A nanobody against a DUF1330 protein

Our target is a DUF1330 domain-containing protein from the Roseobacteraceae, possibly one domain of a longer chain.

Its sequence is: MSVYVIACLTPDPEQMDAYQTYMATALPLLEKVGGKLSQHFPVGDVVVGEKPTEAIMVVEYPDIAAVHALFDSDEYQQLIPVRDRAFSTYSVSIVS

The binder is a nanobody of 112 residues, and it starts as: EVQLVESGGGLVQAGGSLRLSCVASGITLSADLMAWYRQPPGNERDWVATIIGEKIRYADSVKGRFTVSRDNAKNTLYLQMNSLEPEDTATYYCWDFWENIWGQGTLVTVSS

Here is the predicted structure of the unmutated complex.
């Protein structure tokens, strides 16, 4: 019944304060809905094509409803300005 | 428990060099995003450098003088500081992105 979510993100290395703010607030919200950070990877050298992102997070949620409960919440929505400063690209997808 | 411990700070004359170390426990540095920050006396913490995978980015104020390196066997991040200037005086911190933790800091004083 668990679902996995992949976050593809490109941190702005000059905006580490925004990173810290985003992560310090977002991780407790993620945990509140039962989410767990499963793995995280820096993306290394390109083998073929263009680099898709700089970093990948894999998060496990108990179900799809938990994913929407986090990202649709007022608390998360208030983070979007700081998120947009911290990352030049940011996407979240349910993988199946 | 995840911990970061900085060391290598001290008093140095302008133009001198120091190497700072950040030893990690409870995490594997090679799979992580890390940064060096510094806090000058009476000022806010300033970004110094970031390492993401094999890529390293530096603040303009330290570019060409400071070099970040990593020793994965020792789980240690280094900051080599050359051509130090009095404005480099600060407490230097390492920071881990994924765990959102800081070390205790190590003081660098550059005298004129």
């Amino acid at each position: 019944m668990s679902v996995y979510v992949i976050a593809c993100l490109t941190p702005d290395p000059e905006q580490m304060d925004a990173y810290q703010t985003y992560m310090a607030t977002a991780l407790p919200l993620l945990e509140k809905v039962g989410g767990k950070l499963s793995q995280h990877f820096p993306v290394g050298d390109v083998v073929v094509g263009e680099k898709p992102t700089e970093a990948i997070m894999v998060v496990e949620y108990p179900d799809i409803a938990a994913v929407h409960a986090l990202f649709d919440s007022d608390e998360y929505q208030q983070l979007i300005p700081v998120r947009d400063r911290a990352f030049s690209t940011y996407s979240v997808s349910i993988v199946s | 428990e995840v911990q970061l411990v900085e060391s290598g700070g001290g008093l140095v004359q302008a133009g001198g060099s120091l190497r700072l170390s950040c030893v990690a426990s409870g995490i594997t540095l090679s799979a992580d995003l890390m940064a060096w920050y510094r806090q000058p006396p009476g000022n806010e913490r300033d970004w110094v450098a970031t390492i993401i995978g094999e890529k390293i980015r530096y603040a303009d104020s330290v570019k060409g003088r400071f070099t970040v390196s990593r020793d994965n066997a020792k789980n240690t991040l280094y900051l080599q500081m050359n051509s130090l200037e009095p404005e480099d005086t600060a407490t230097y911190y390492c920071w881990d992105f994924w765990e959102n933790i800081w070390g205790q800091g190590t003081l660098v004083t550059v005298s004129s």

We number straight along each chain, without an antibody numbering scheme. Every structure and every effect on binding here is a computational prediction, and none is a measurement.

The site on the target includes a loop bearing P13 and E14, a helix bearing M16, Y19 and Q20, and strands bearing P11, H40, P42, E54, A55 and M57. At the start, the binder's CDR2 and framework meet the loop, while CDR3 reaches the helix and strands. We compare each step with the working design, the best one so far.

We begin with I52A+F97N. In CDR2, I52 grazes the target's P42 and E54, and in CDR3, F97 rests on the target's Y19. In this variant, the interaction is predicted to be weakened. No reliable binding geometry emerges. Both replacements remove hydrophobic surface, which may be the cost, but we cannot separate them. We keep the starting design.

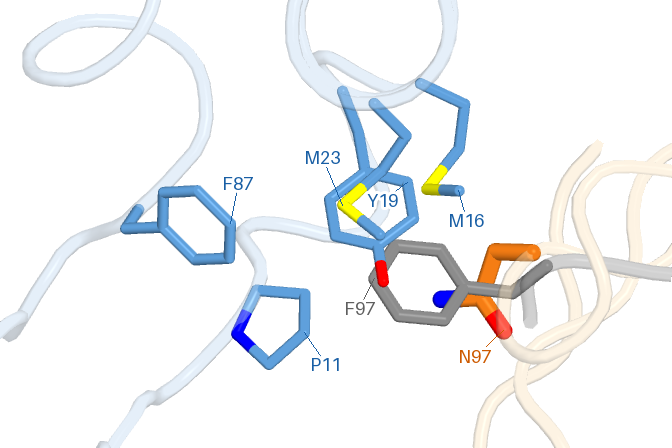
F97N near the target's P11, M16 and Y19, with the old side chain gray, the new one orange and the target's residues blue. Throughout, dashed lines are the polar contacts of just the one model drawn; the description keeps to bonds found in a majority of the models.

Next comes D32F, at a CDR1 aspartate with no consistent target contact. Upon this replacement, the complex is predicted to form about as readily. The variant's placement is uncertain, so we cannot say whether the ring finds a partner, and we do not adopt it.

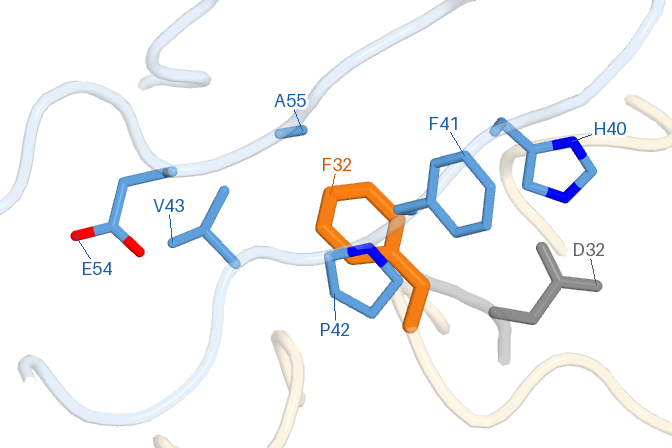
D32F overlaid on the earlier pose, near the target's H40, F41, P42 and E54.

R57L changes a CDR2 arginine that lies against the target's P13. With leucine, the binder is predicted to grip the target worse. It has no dependable pose. The neighboring target residue, E14, is acidic, so the arginine's charge may be useful here. Arginine stays.

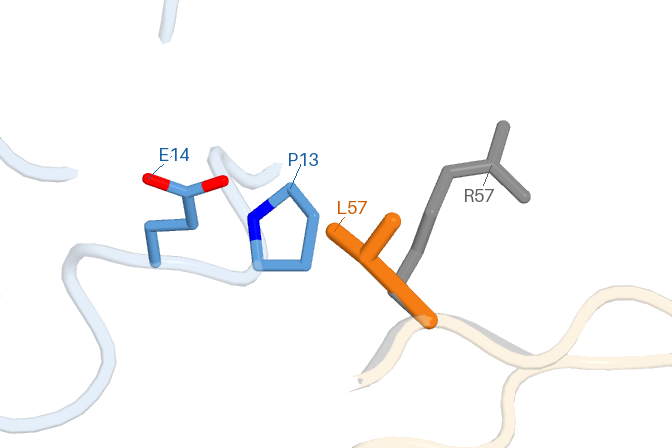
R57L overlaid on the earlier pose, beside the target's P13 and E14.

L33A shortens a CDR1 leucine that touches the target's P11. In the L33A variant, the modelled interaction is weakened. The binder's position becomes unclear. A proline ring offers a nonpolar surface, and alanine is probably too short to cover it, so we keep leucine.

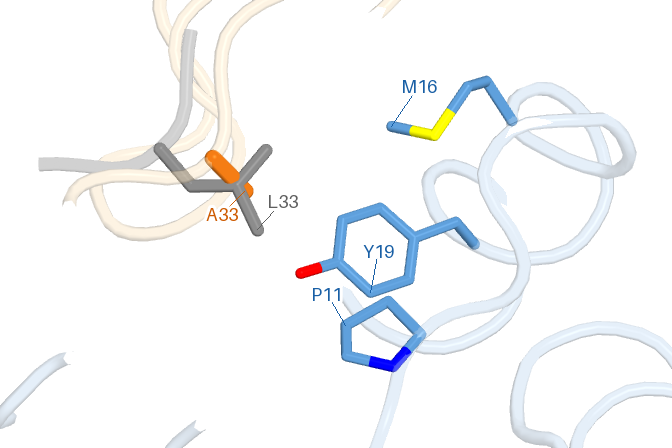
L33A with the target's P11, M16 and Y19.

Now consider W98L, in CDR3, where tryptophan lies across the target's H40, A55 and M57. Upon W98L, the complex is expected to form more readily. Leucine retains H40 and A55, gives up M57 and picks up F41 and P42, while the binder's E99 gains a hydrogen bond to the target's H40. A smaller hydrophobic group seems to fit these strands better and let its neighbor settle. This becomes the working design.

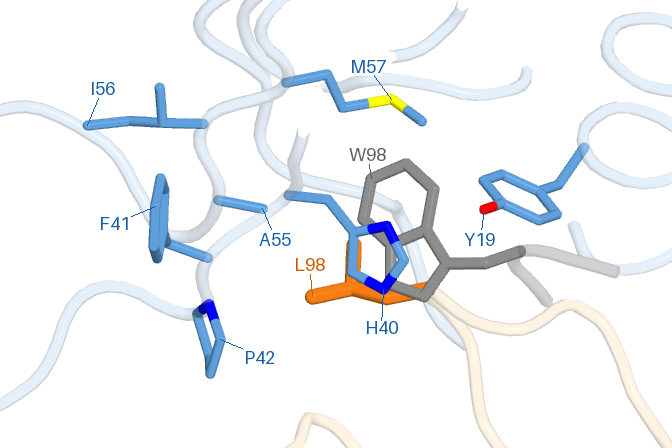
W98L among the target's H40, F41, P42, A55 and M57.

N100R replaces a CDR3 asparagine that only brushes the target's Y19 and Q20. With N100R, the predicted grip is far worse. No trustworthy pose remains. Arginine might crowd the helix or disturb CDR3, but such faint contacts do not explain the size of the loss. We leave it behind.

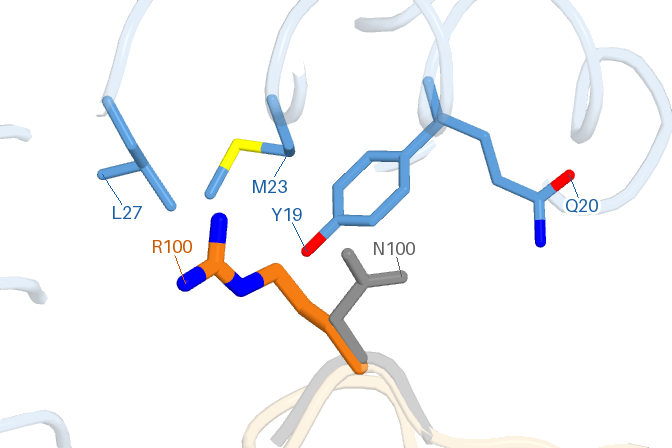
N100R overlaid on the earlier pose, near the target's Y19, Q20 and M23.

We return to the binder's position 32 with D32A. The aspartate now just reaches the target's P42. In the D32A variant, the computed interaction is strengthened. Alanine touches P42 just as lightly, but contacts appear elsewhere: the binder's A31 meets the target's P42, Y37 hydrogen-bonds to the target's Q20, and W47 meets the target's M16. Phenylalanine also removed the charge, without a gain, so small size may be what helps the binder seat itself. We carry D32A forward.

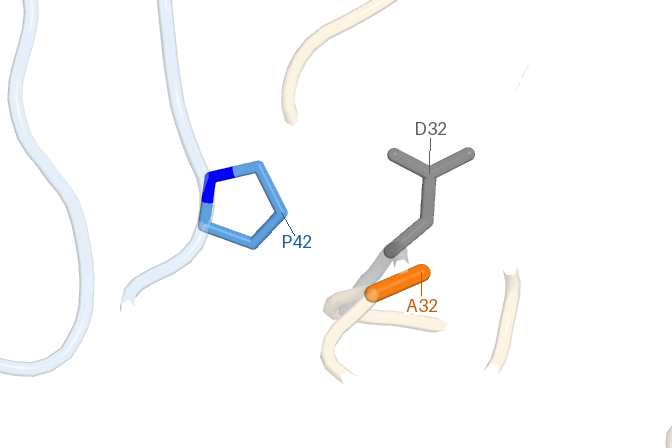
D32A beside the target's P42.

Next is R57Q. In the working design, the binder's R57 lies against the target's P13 and E14 and makes a salt bridge with E14. Upon R57Q, the complex is predicted to form less readily. Glutamine touches both residues but offers a neutral hydrogen bond in place of the salt bridge. The binder's S30 and E99 gain packing, while its A31, L33 and Y37 lose their respective contacts with the target's P42, P11 and M16. As with leucine, losing the positive charge is a likely cause. We keep arginine.

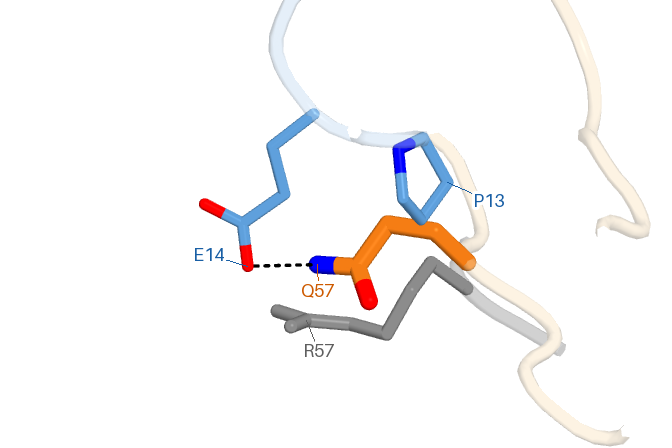
R57Q beside the target's P13 and E14.

A35R changes an alanine at the end of CDR1 that skims the target's M16. With A35R, the binder is expected to grip far worse. It finds no convincing position. There is probably little room for a long, charged side chain beside that methionine, and alanine stays.

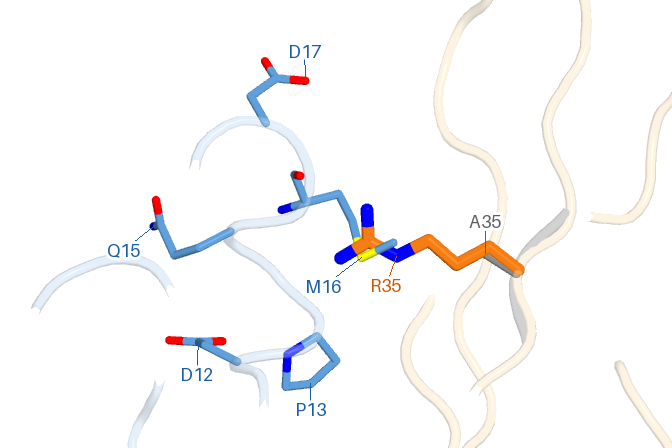
A35R overlaid on the earlier pose, near the target's P13, M16 and D17.

In L98N, we exchange the binder's leucine that covers the target's H40, F41, P42 and A55. Here the predicted interaction is greatly weakened. The pose is no longer reliable. Asparagine is close to leucine in size but polar, which suggests that this patch needs a hydrophobic partner. We keep leucine.

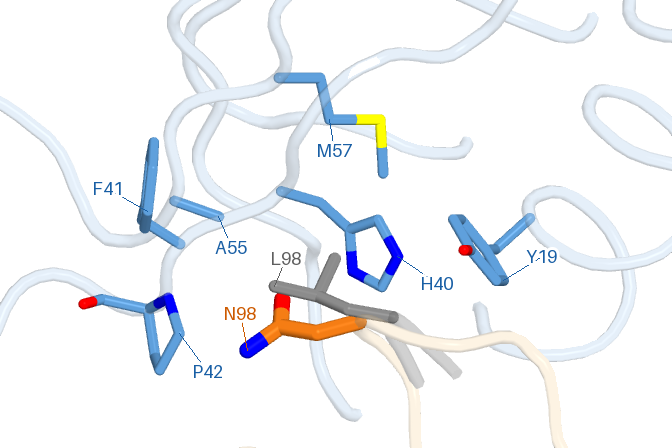
L98N among the target's H40, F41, P42 and A55.

G53A adds a methyl group in CDR2, where glycine sits at the edge of contact with the target's K51 and E54. Upon G53A, the modelled complex forms less readily. Those faint contacts persist, and the backbone of the binder's L98 gains a hydrogen bond to the target's H40, but the binder's Y37 loses the target's M16. The turn may need glycine's backbone freedom, though the contacts do not settle this. Glycine remains.

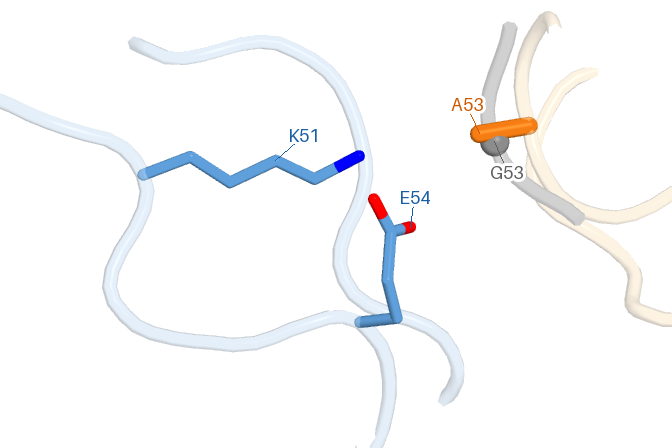
G53A near the target's K51 and E54.

G53L puts leucine in place of the same glycine, next to the target's K51 and E54. With G53L, the computed grip is far worse. No clear pose is found. The loss exceeds that with alanine, as we would expect if space in this turn is tight. The working design is unchanged.

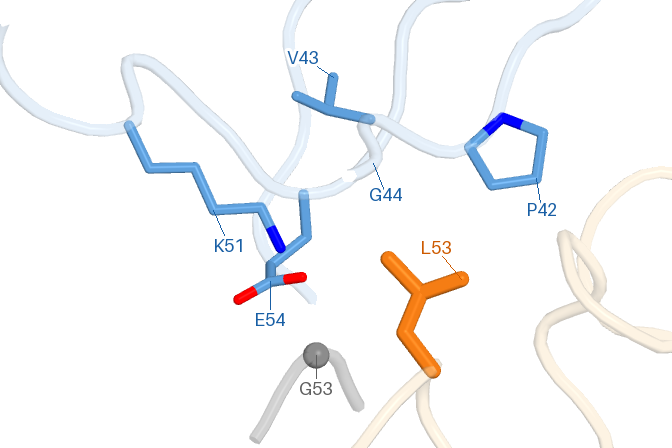
G53L near the target's V43, K51 and E54.

L98R brings arginine to the binder position facing the target's H40, F41, P42 and A55. In this variant, the interaction is predicted to be much weaker. Again we have no dependable geometry. Burying a charge on a largely nonpolar patch is costly, which fits what we saw with asparagine. Leucine holds its place.

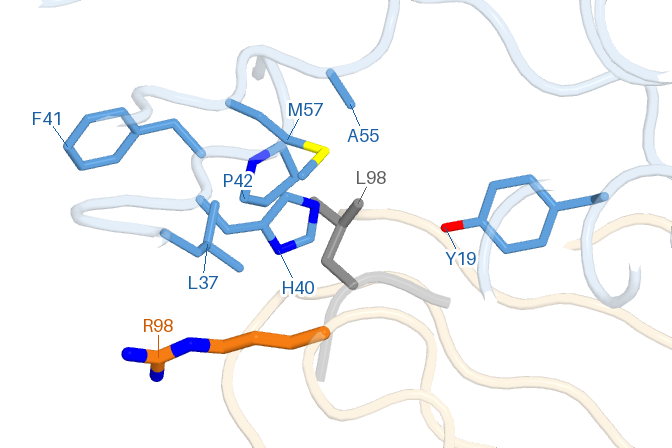
L98R among the target's H40, F41, P42 and A55.

I52W enlarges a CDR2 isoleucine that now nestles against the target's P11, P13 and E54. Upon I52W, the complex is expected to form far less readily. The binder cannot be placed with confidence. Tryptophan is hydrophobic too, so the trouble is probably its bulk beside the prolines. We retain isoleucine.

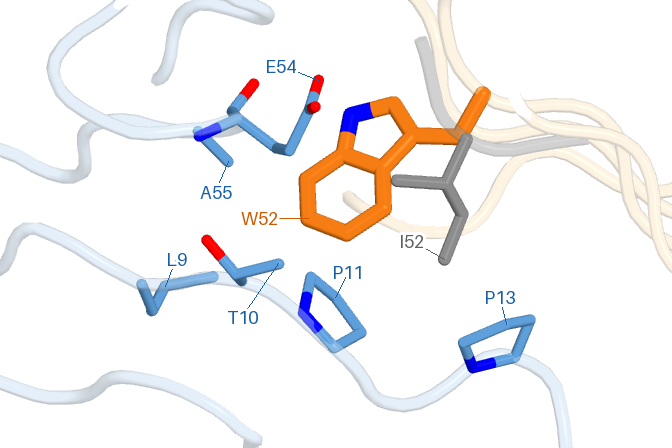
I52W overlaid on the earlier pose, near the target's P11, P13 and E54.

Now we take A31Y+F97I. In CDR1, A31 touches the target's P42. In CDR3, F97 contacts the target's P11, M16 and Y19, and its backbone hydrogen-bonds to Y19. With this pair, the binder is predicted to grip far better. Tyrosine extends across the target's P42, G44 and D45. Isoleucine keeps M16 and Y19 but loses P11 and the hydrogen bond. The binder's E99 gains packing against the target's H40, while its Y37 and W47 let go of the target's M16. The ring may cover useful new surface, and isoleucine may suit the helix, but neither was tried alone, so the credit stays with the pair. Both enter the working design.

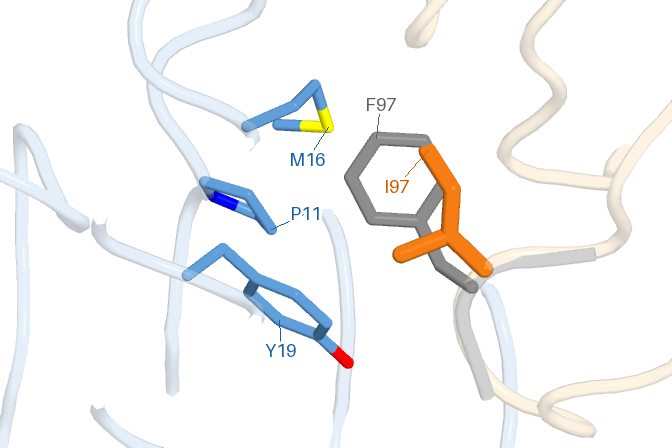
F97I with the target's P11, M16 and Y19.

G53V+R57P alters the CDR2 glycine near the target's K51 and E54, along with the arginine that touches the target's P13 and pairs with its E14. In this variant, the modelled interaction is greatly weakened. Valine makes only glancing contact with the target's V43, K51 and E54. Proline still touches P13 and E14, but the salt bridge is gone. Both replacements restrict the backbone, and earlier changes at either position fared poorly, so either could be responsible. We take neither.

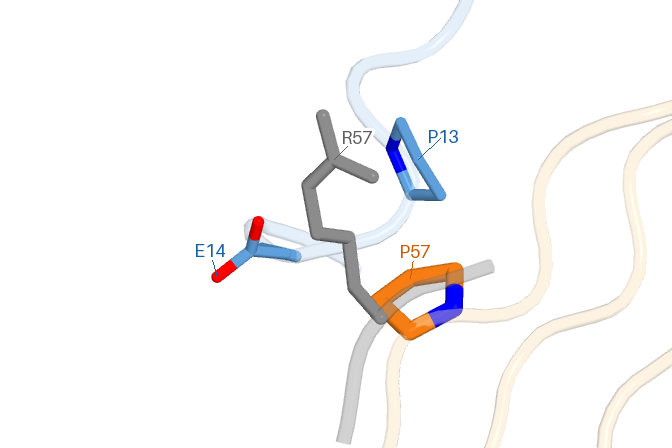
R57P beside the target's P13 and E14.

T50W replaces a CDR2 threonine that contacts the target's P13 and M16 and hydrogen-bonds to the backbone of P13. Upon T50W, the complex is predicted to form far less readily. Tryptophan still touches both residues, but the hydrogen bond disappears, and the binder's W47 loses the target's E14. A small hydroxyl-bearing side chain apparently suits this spot better than a large ring. We keep threonine.

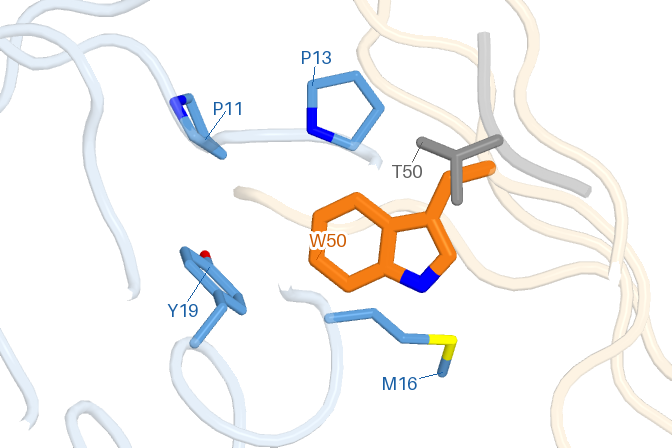
T50W with the target's P11, P13, M16 and Y19.

The best design overall therefore carries A31Y+D32A+F97I+W98L. It is predicted to bind far better than the start, and its interface is modelled with confidence.

Its sequence is: EVQLVESGGGLVQAGGSLRLSCVASGITLSYALMAWYRQPPGNERDWVATIIGEKIRYADSVKGRFTVSRDNAKNTLYLQMNSLEPEDTATYYCWDILENIWGQGTLVTVSS

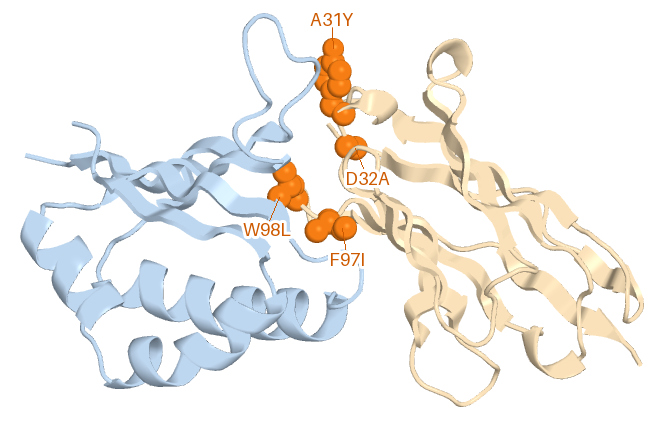
The final complex, with the target pale blue, the binder pale orange and the side chains that differ from the start as orange spheres.

So what does this target want from a binder? The predictions favor medium-sized hydrophobic side chains at the center: L33 on the target's P11 and P42, I52 by its P11 and P13, and L98 on its P42 and A55. They favor Y31 and I97 as a pair, one over the target's P42, G44 and D45, the other against its M16 and Y19. The binder's W47 and W95 also line the interface, although neither was varied.

Around that center, the predictions favor specific polar partners: the binder's T50 for the backbone of the target's P13, and its R57 for the target's E14. The binder's E99, also never varied, hydrogen-bonds to the target's H40. Binder positions 32, 35 and 53 do best small, as alanine, alanine and glycine. The choices to avoid, by these predictions, are tryptophan at 50 or 52, arginine at 35 or 100, a polar or charged side chain at 98, shortening L33, and giving up the positive charge at 57.